# An antibody against the hydrogenase chaperone HypC/HupF

The binder covers a patch of strands and adjoining loops, where charged and nonpolar side chains lie close together. This surface belongs to the hydrogenase assembly chaperone HypC/HupF from the Methanomada group, and the binder is an antibody Fv of 239 residues.

Target sequence: MCLAIPSKVIDIFEEDGEKYAVAEYKGVKQKAKLALLEDVNVGDYVLIHTGYALEKLSEEDAKITLDTWEELFDALDEMEGKNENINVPEDLKEIMKKE

Starting binder: VH: EVQLVESGGGLVQPGGSLRLSCAASGFTFSTFIMNWVRQAPGKGLEWVGEIGSSTYGGTTHYAESVKGRFTISRDDSKNSLYLQMNSLKTEDTAVYYCAREYIPVIGDPYDKNKEMPWGQGTTVTVSS VL: DIVMTQTPLSLSVTPGQPASISCKSSQSLLRLDGYIALNWVLQKPGQSPQRLIYEVSKRDSGVPDRFSGSGSGTDFTLKISRVEAEDVGVYYCMQLQGGWTFGQGTKLEIK

Co-folded model of the target and the binder:
Amino acid sequence: MCLAIPSKVIDIFEEDGEKYAVAEYKGVKQKAKLALLEDVNVGDYVLIHTGYALEKLSEEDAKITLDTWEELFDALDEMEGKNENINVPEDLKEIMKKE
Amino acid sequence: EVQLVESGGGLVQPGGSLRLSCAASGFTFSTFIMNWVRQAPGKGLEWVGEIGSSTYGGTTHYAESVKGRFTISRDDSKNSLYLQMNSLKTEDTAVYYCAREYIPVIGDPYDKNKEMPWGQGTTVTVSS
Amino acid sequence: DIVMTQTPLSLSVTPGQPASISCKSSQSLLRLDGYIALNWVLQKPGQSPQRLIYEVSKRDSGVPDRFSGSGSGTDFTLKISRVEAEDVGVYYCMQLQGGWTFGQGTKLEIK
Repeated sequence: MCLAIPSKVIDIFEEDGEKYAVAEYKGVKQKAKLALLEDVNVGDYVLIHTGYALEKLSEEDAKITLDTWEELFDALDEMEGKNENINVPEDLKEIMKKE
Repeated sequence: EVQLVESGGGLVQPGGSLRLSCAASGFTFSTFIMNWVRQAPGKGLEWVGEIGSSTYGGTTHYAESVKGRFTISRDDSKNSLYLQMNSLKTEDTAVYYCAREYIPVIGDPYDKNKEMPWGQGTTVTVSS
Repeated sequence: DIVMTQTPLSLSVTPGQPASISCKSSQSLLRLDGYIALNWVLQKPGQSPQRLIYEVSKRDSGVPDRFSGSGSGTDFTLKISRVEAEDVGVYYCMQLQGGWTFGQGTKLEIK
């Protein structure tokens, strides 16, 4: 399962009749097709999966979602840092990396 | 063929102004984020700033070293990118390049428009 | 600001021999989703810069497979398995988090 990371829309453009968003997460930009959503604006947050924006989020919900992801990642790093013998499940690491 | 060609460089005194142009061809200019990068003589590359696509008014961002003095703009009807440089300093002496930004569709192996072309550069010399 | 530090700053190589360039960032470039915005750019003598490698290890179109990129976190490497005369120039690593930042450059010359 790929989990989408909320990204902030910083630009919107149209190419060959199709609308795209440029969205940003931690300064890094990506493009997503807007064909599945209506009324997306710069400043909105969107969930992106496989090149499509799937859902708009409120700024509050996007922040909560991002904070949750970062807390999980920090917890995994702390577990590994406290004891080199602690074996973090490989499946969880791969899920965190893929999104 | 995708091409970017800068022009407008020259010799200017400190405190002066100069406007650079970048002519684009071979791609749909209006849909791309564009950047300016400079290179002082014998030095490395330094990012100057960016401008977004014109669909949303072309939002700009600048390096701290040029903020407040330089302005990036674009005219999509002429496929042109501009850099207005005001209050020039000797440390602004450089070759100035325009570059097209590649923005990935992360996780999509069929992503297109991956090229990141650079222009040939135009030289600005700020000297008294 | 993320500082990119390259080593060596100059490299003289006999044709046919390998070359390796190191790039270190002042903070991790690894995102939660595993994405790393790290590029390698070549500026040949008298030419403008051109991207060689993007996303750490992906070669641009037309870039020979003797060029390879690797790394994660803060440590990145560009390798040339067999240097040819056409490979001379200055190699820059660059990061794309926020504004762009370039390493100091590594000048590659032929012995």

Heavy-chain residues carry the prefix H:, light-chain residues carry L:, and target residues have no prefix. Numbering runs sequentially along each chain and follows no antibody scheme. All structures and outcomes here are computed, not measured. Each round makes one swap in the current lead, the best design so far, which changes only when a variant outranks it.

## The rim of the interface

H:Asn113, in CDR-H3, only grazes Glu15. Does glutamine in its place make the binder less effective?

No, it is predicted to be about equally effective. The longer amide forms a hydrogen bond to Glu15, but competition from water may leave that bond with little net value.

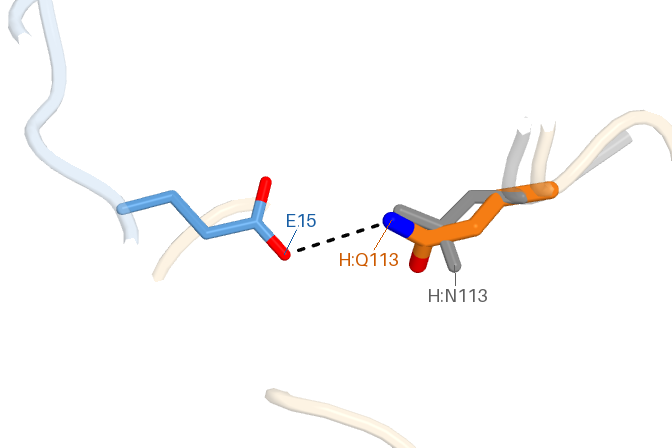
Glutamine (orange) in place of H:Asn113 (gray), with the target's Glu15 in blue. Throughout, dashed lines are the polar contacts of just the one model drawn; some don't hold up in repeat predictions, and the text doesn't count them.

H:Thr55, in CDR-H2, rests against Ile12 and Phe13. Would ordering methionine in its place give a better binder?

No, the prediction is an equivalent binder. Methionine keeps Phe13 and reaches Glu14 but gives up Ile12, apparently an even trade.

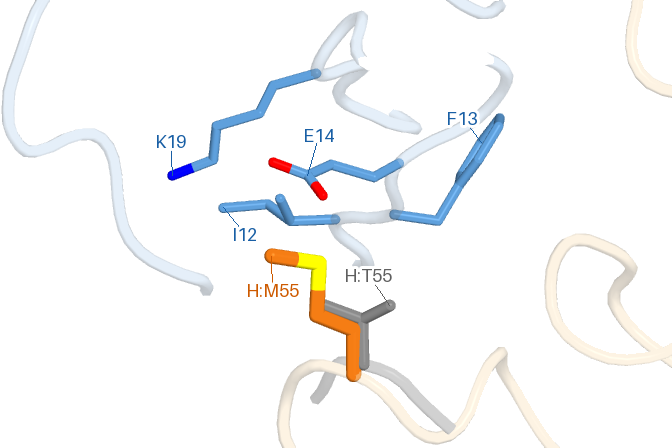
Methionine in place of H:Thr55, with Ile12, Phe13, Glu14 and Lys19.

Does tryptophan in place of the same H:Thr55, beside Ile12 and Phe13, tend to improve or spoil binding?

In the model it seems to do neither. Like methionine, the ring lies against Phe13 and Glu14. This position appears to have room for bulk without rewarding it.

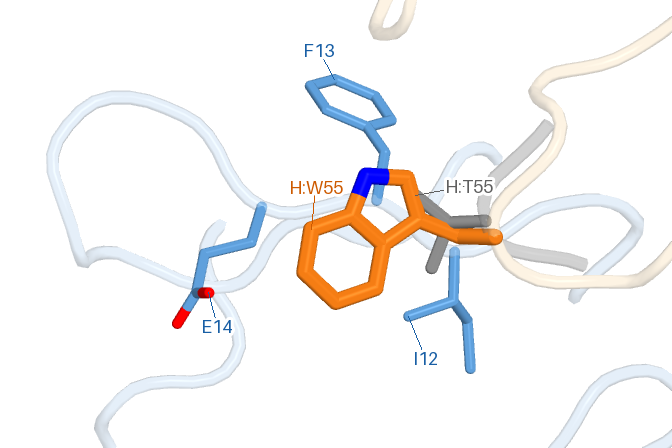
Tryptophan in place of H:Thr55, with Ile12, Phe13 and Glu14.

L:Asp33, in CDR-L1, touches Ile5 in a target loop. Does tyrosine in its place render the binder less effective?

No, predicted binding is about the same. An aromatic ring might suit a nonpolar neighbor, but this one only brushes Ala4 and Ile5, probably burying too little surface to matter.

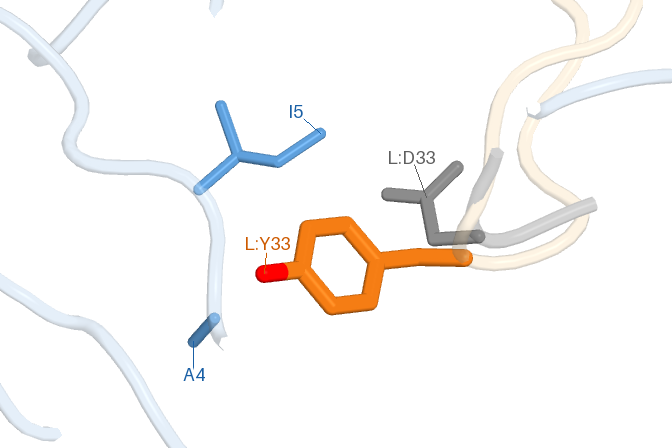
Tyrosine in place of L:Asp33 near Ala4 and Ile5, with the old binder laid onto the new pose.

## Around Lys31 and across to CDR-L1

H:Val105, in CDR-H3, sits against Lys31 and Gly51. Would tyrosine in its place make a better binder?

No, the computed result is an equivalent one. Tyrosine keeps both contacts and adds Tyr20 and Lys33. Elsewhere, L:Arg31 gains a hydrogen bond to the Val28 backbone, while H:Ile106 loses its contact with Gln30. The gains and the loss may offset each other.

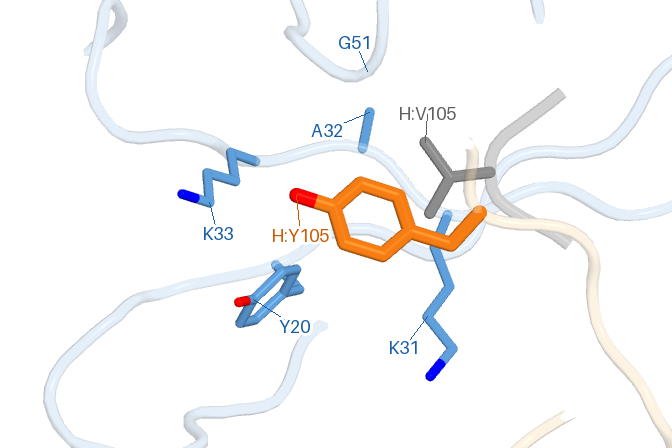
Tyrosine in place of H:Val105, with Tyr20, Lys31, Lys33 and Gly51.

H:Ile103, in the same loop, nestles among Val22, Lys29, Gln30 and Lys31. Does glutamate in its place improve or spoil binding?

It is predicted to spoil it. The variant cannot be placed reliably on the target, so its contacts are unknown. Isoleucine probably suits Val22 and the hydrocarbon stems of the lysines, where a carboxylate would pay a price for shedding water.

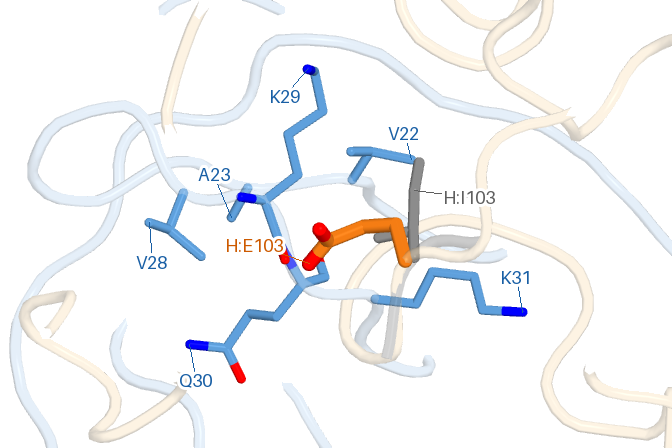
Glutamate in place of H:Ile103, laid onto the earlier pose beside Val22, Lys29, Gln30 and Lys31.

Does threonine in place of H:Val105, the neighbor of Lys31 and Gly51, make the binder less effective?

No, it is predicted to be more effective, and this variant becomes the current lead. Threonine has nearly valine's shape and touches the same two residues, while H:Asp111 gains a salt bridge with Lys31. The more polar side chain may favor a loop arrangement that brings those charges together.

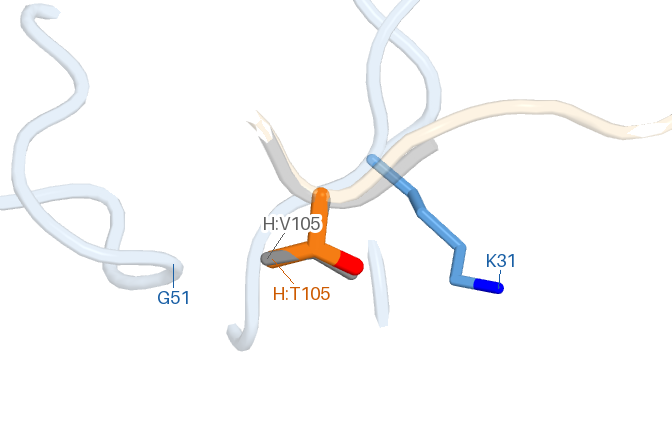
Threonine in place of H:Val105, with Lys31 and Gly51.

In the current lead, L:Leu32 of CDR-L1 leans on Trp69, Glu70 and Phe73. Would ordering methionine in its place give a better binder?

No, an equivalent binder is expected. Methionine retains those neighbors and also reaches Ile5 and Tyr25. The cost of holding a flexible side chain still may cancel the wider contact.

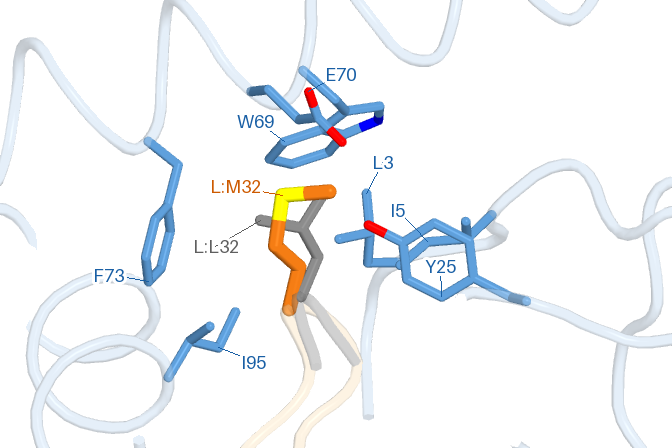
Methionine in place of L:Leu32, with Ile5, Tyr25, Trp69, Glu70 and Phe73.

H:Asp111, in CDR-H3, forms the salt bridge with Lys31. Does isoleucine in its place help or harm binding?

It harms predicted binding, and no dependable pose emerges. Isoleucine cannot pair with lysine's charge, so the result supports the idea that this salt bridge contributes to the current lead's advantage.

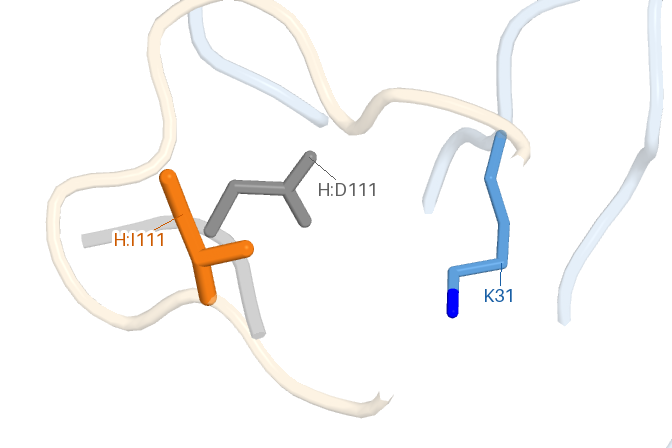
Isoleucine in place of H:Asp111, with Lys31.

H:Ile103 still contacts Val22, Lys29, Gln30 and Lys31, and now also makes a backbone hydrogen bond to Lys31. Does lysine in its place render the binder less effective?

Yes, far less effective in the prediction, with no trustworthy pose. A positive charge between two target lysines probably adds repulsion to the loss of nonpolar packing. With glutamate also faring poorly, the site seems to prefer an uncharged side chain.

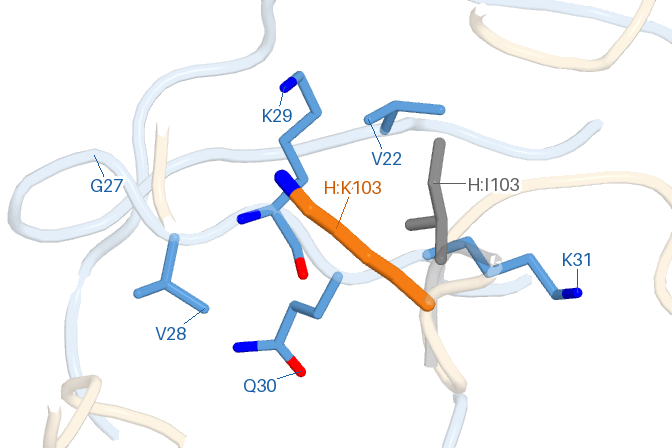
Lysine in place of H:Ile103, laid onto the earlier pose beside Val22, Lys29, Gln30 and Lys31.

H:Thr105 lies against Lys31 and Gly51. Would proline in its place give a better binder than the current lead?

No, a worse one is predicted, and its placement is uncertain. Proline removes the hydroxyl and the backbone NH and restricts the loop's shape. That could disturb neighboring H:Pro104, whose backbone pairs with that of Lys31.

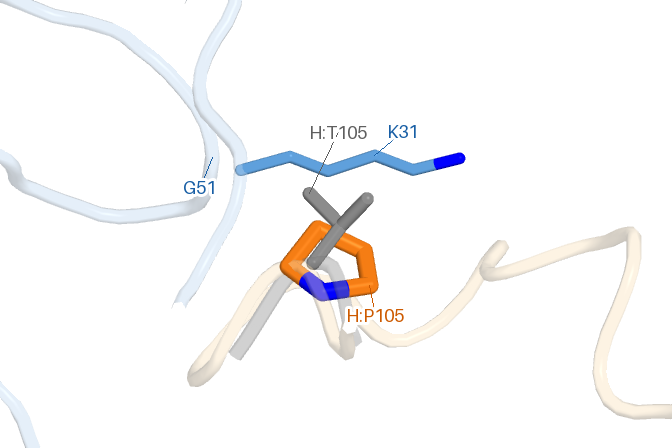
Proline in place of H:Thr105, with Lys31 and Gly51.

## CDR-L1 and CDR-H1

L:Arg31, in CDR-L1, lies across Tyr25 and Val28. Does glutamate in its place tend to improve or spoil binding?

It improves predicted binding, and the swap joins H:Thr105 in the current lead. The glutamate itself only skims the target's Ile95 and Lys97, but the binder shifts. L:Leu30 now meets Tyr25 and Val28, and L:Leu32 gains Val28 while leaving Trp69 and Phe73. H:Glu101 also loses its packing against Lys29.

The benefit may come from the two leucines settling onto a nonpolar patch. Removing a positive charge near a lysine-rich surface could also help.

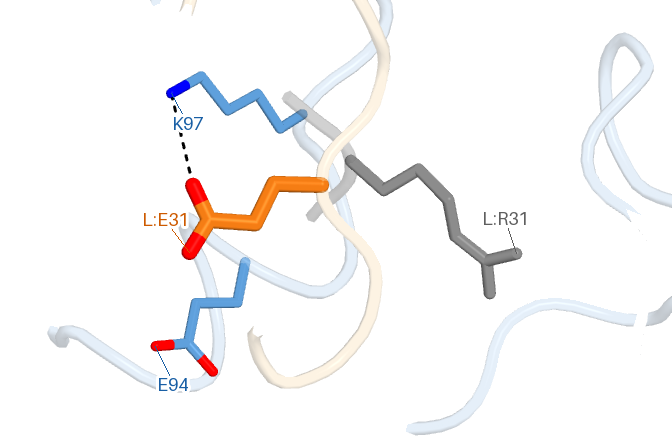
Glutamate in place of L:Arg31 near Glu94 and Lys97, with the old binder laid onto the new pose.

H:Thr31, in CDR-H1, rests on Phe13. Does leucine in its place make the binder less effective?

Yes, it is predicted to be far less effective. There is no reliable pose to show why. Leucine often suits an aromatic neighbor, but it may be too large for the space here.

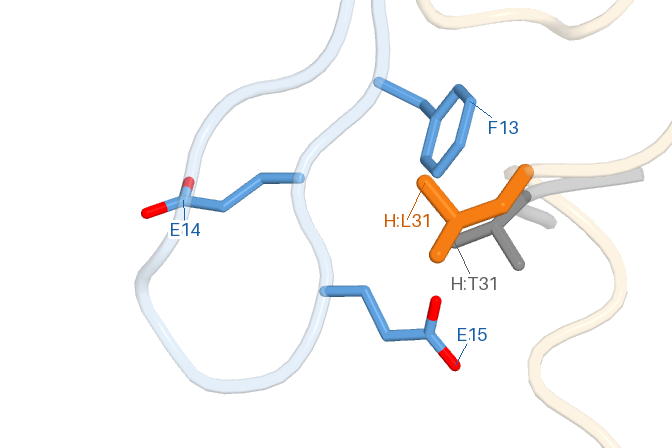
Leucine in place of H:Thr31, laid onto the earlier pose beside Phe13, Glu14 and Glu15.

L:Gly34, in CDR-L1, has no consistent contact with the target. Would ordering methionine in its place give a better binder?

No, the modelled binder is equivalent. Methionine finds no lasting partner on the target either, which probably explains the indifference.

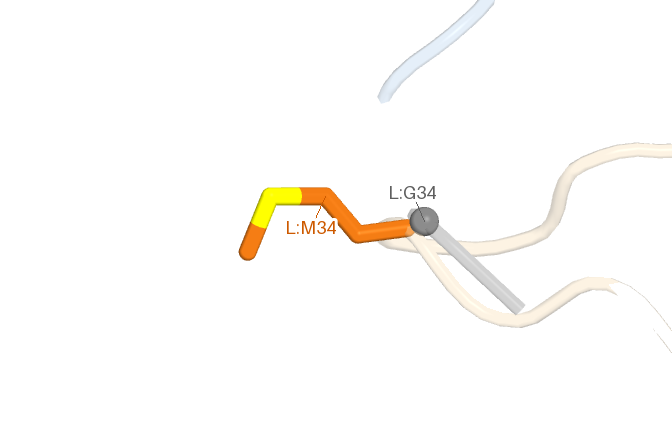
Methionine in place of L:Gly34, with no target residue close enough to draw.

Back at H:Thr31 and its contact with Phe13, does alanine in place of the threonine improve or spoil binding?

It seems to do neither in the prediction. Alanine keeps Phe13 and also touches Glu15. Taken with the leucine round, this suggests that small size matters more here than threonine's hydroxyl.

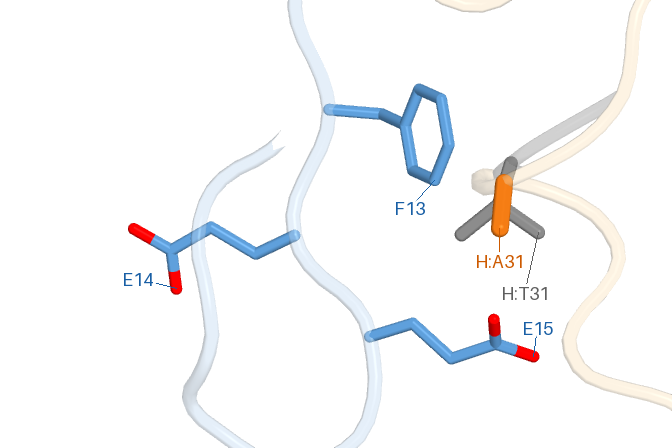
Alanine in place of H:Thr31, with Phe13, Glu14 and Glu15.

H:Ile33, also in CDR-H1, touches Lys29. Does tryptophan in its place render the binder less effective?

No, it is computed to be more effective, and the swap is carried into the current lead. Tryptophan keeps Lys29, extends over Ile10 and Asp11, and forms a hydrogen bond to Asp11. The indole probably suits this spot because it offers both a broad face for packing and an NH donor.

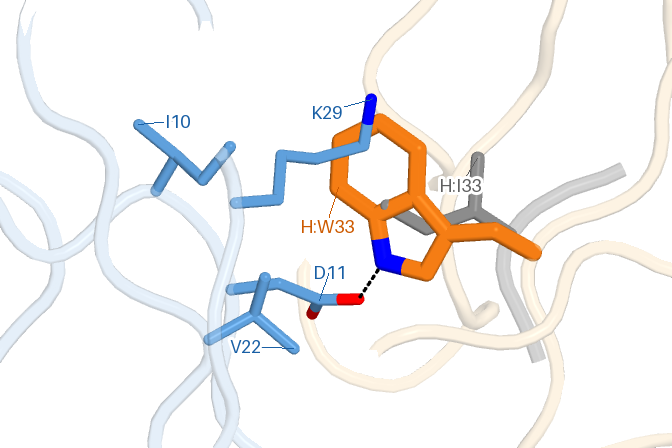
Tryptophan in place of H:Ile33, with Ile10, Asp11, Val22 and Lys29.

L:Leu29, in CDR-L1, makes no persistent contact with the target. Would phenylalanine in its place make a better binder?

No, an equivalent one is predicted. The ring does not engage the target in any consistent way, so its added surface likely goes unused.

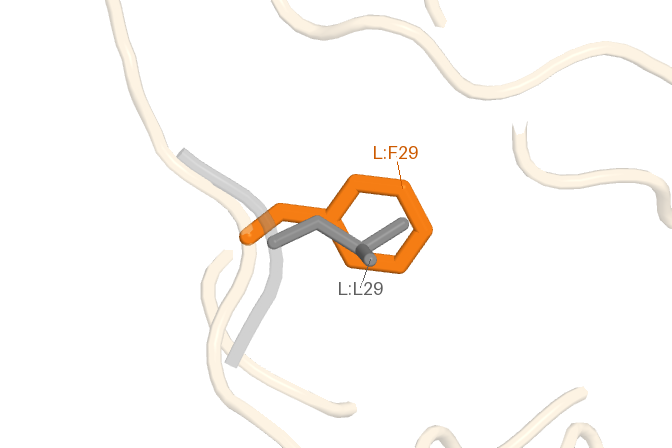
Phenylalanine in place of L:Leu29, with no target residue close enough to draw.

## The whole interface

The best design of the series carries threonine in place of H:Val105, glutamate in place of L:Arg31 and tryptophan in place of H:Ile33. Its predicted binding ranks far above that of the starting design, and its interface is modelled with confidence.

Final binder: VH: EVQLVESGGGLVQPGGSLRLSCAASGFTFSTFWMNWVRQAPGKGLEWVGEIGSSTYGGTTHYAESVKGRFTISRDDSKNSLYLQMNSLKTEDTAVYYCAREYIPTIGDPYDKNKEMPWGQGTTVTVSS VL: DIVMTQTPLSLSVTPGQPASISCKSSQSLLELDGYIALNWVLQKPGQSPQRLIYEVSKRDSGVPDRFSGSGSGTDFTLKISRVEAEDVGVYYCMQLQGGWTFGQGTKLEIK

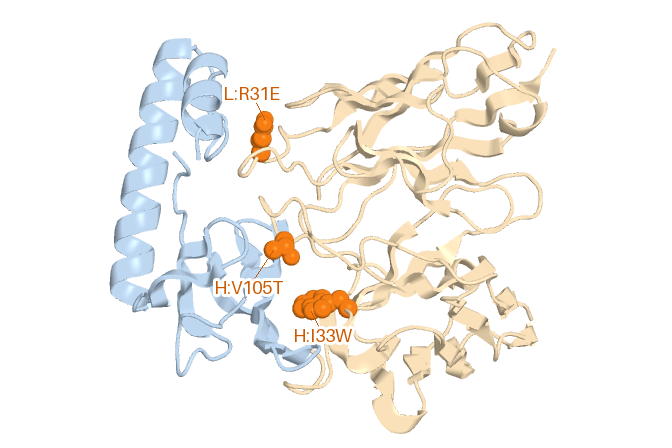
The final complex, with the target pale blue, the binder pale orange and the side chains that differ from the start as orange spheres.

The predictions favor a binder that satisfies both the nonpolar stems and the charged tips of Lys29 and Lys31. H:Ile103 supplies a hydrophobic side chain against these lysines and Val22. Acidic residues meet the charges, with H:Glu50 and H:Glu101 at Lys29 and H:Asp111 at Lys31. Nearby, H:Pro104 pairs with the Lys31 backbone, and the small, polar H:Thr105 fares better than valine, tyrosine or proline.

Along the strand from Ile10 to Glu15, the preferred size depends on the position. A large aromatic donor, H:Trp33, joins H:Ser53 in hydrogen bonding to Asp11, and H:Tyr56 covers Ile12 and Val42. The site of H:Thr31, against Phe13, favors something as small as threonine or alanine. On the light chain, the favored arrangement has L:Glu31 flanked by L:Leu30 and L:Leu32, with both leucines on Tyr25 and Val28.

The predictions argue against either charge in place of H:Ile103, a nonpolar replacement for H:Asp111, proline in place of H:Thr105 and leucine's bulk in place of H:Thr31. They offer little reward for larger side chains at the rim or at positions out of the target's reach, and extra contacts alone are no assurance of better predicted binding.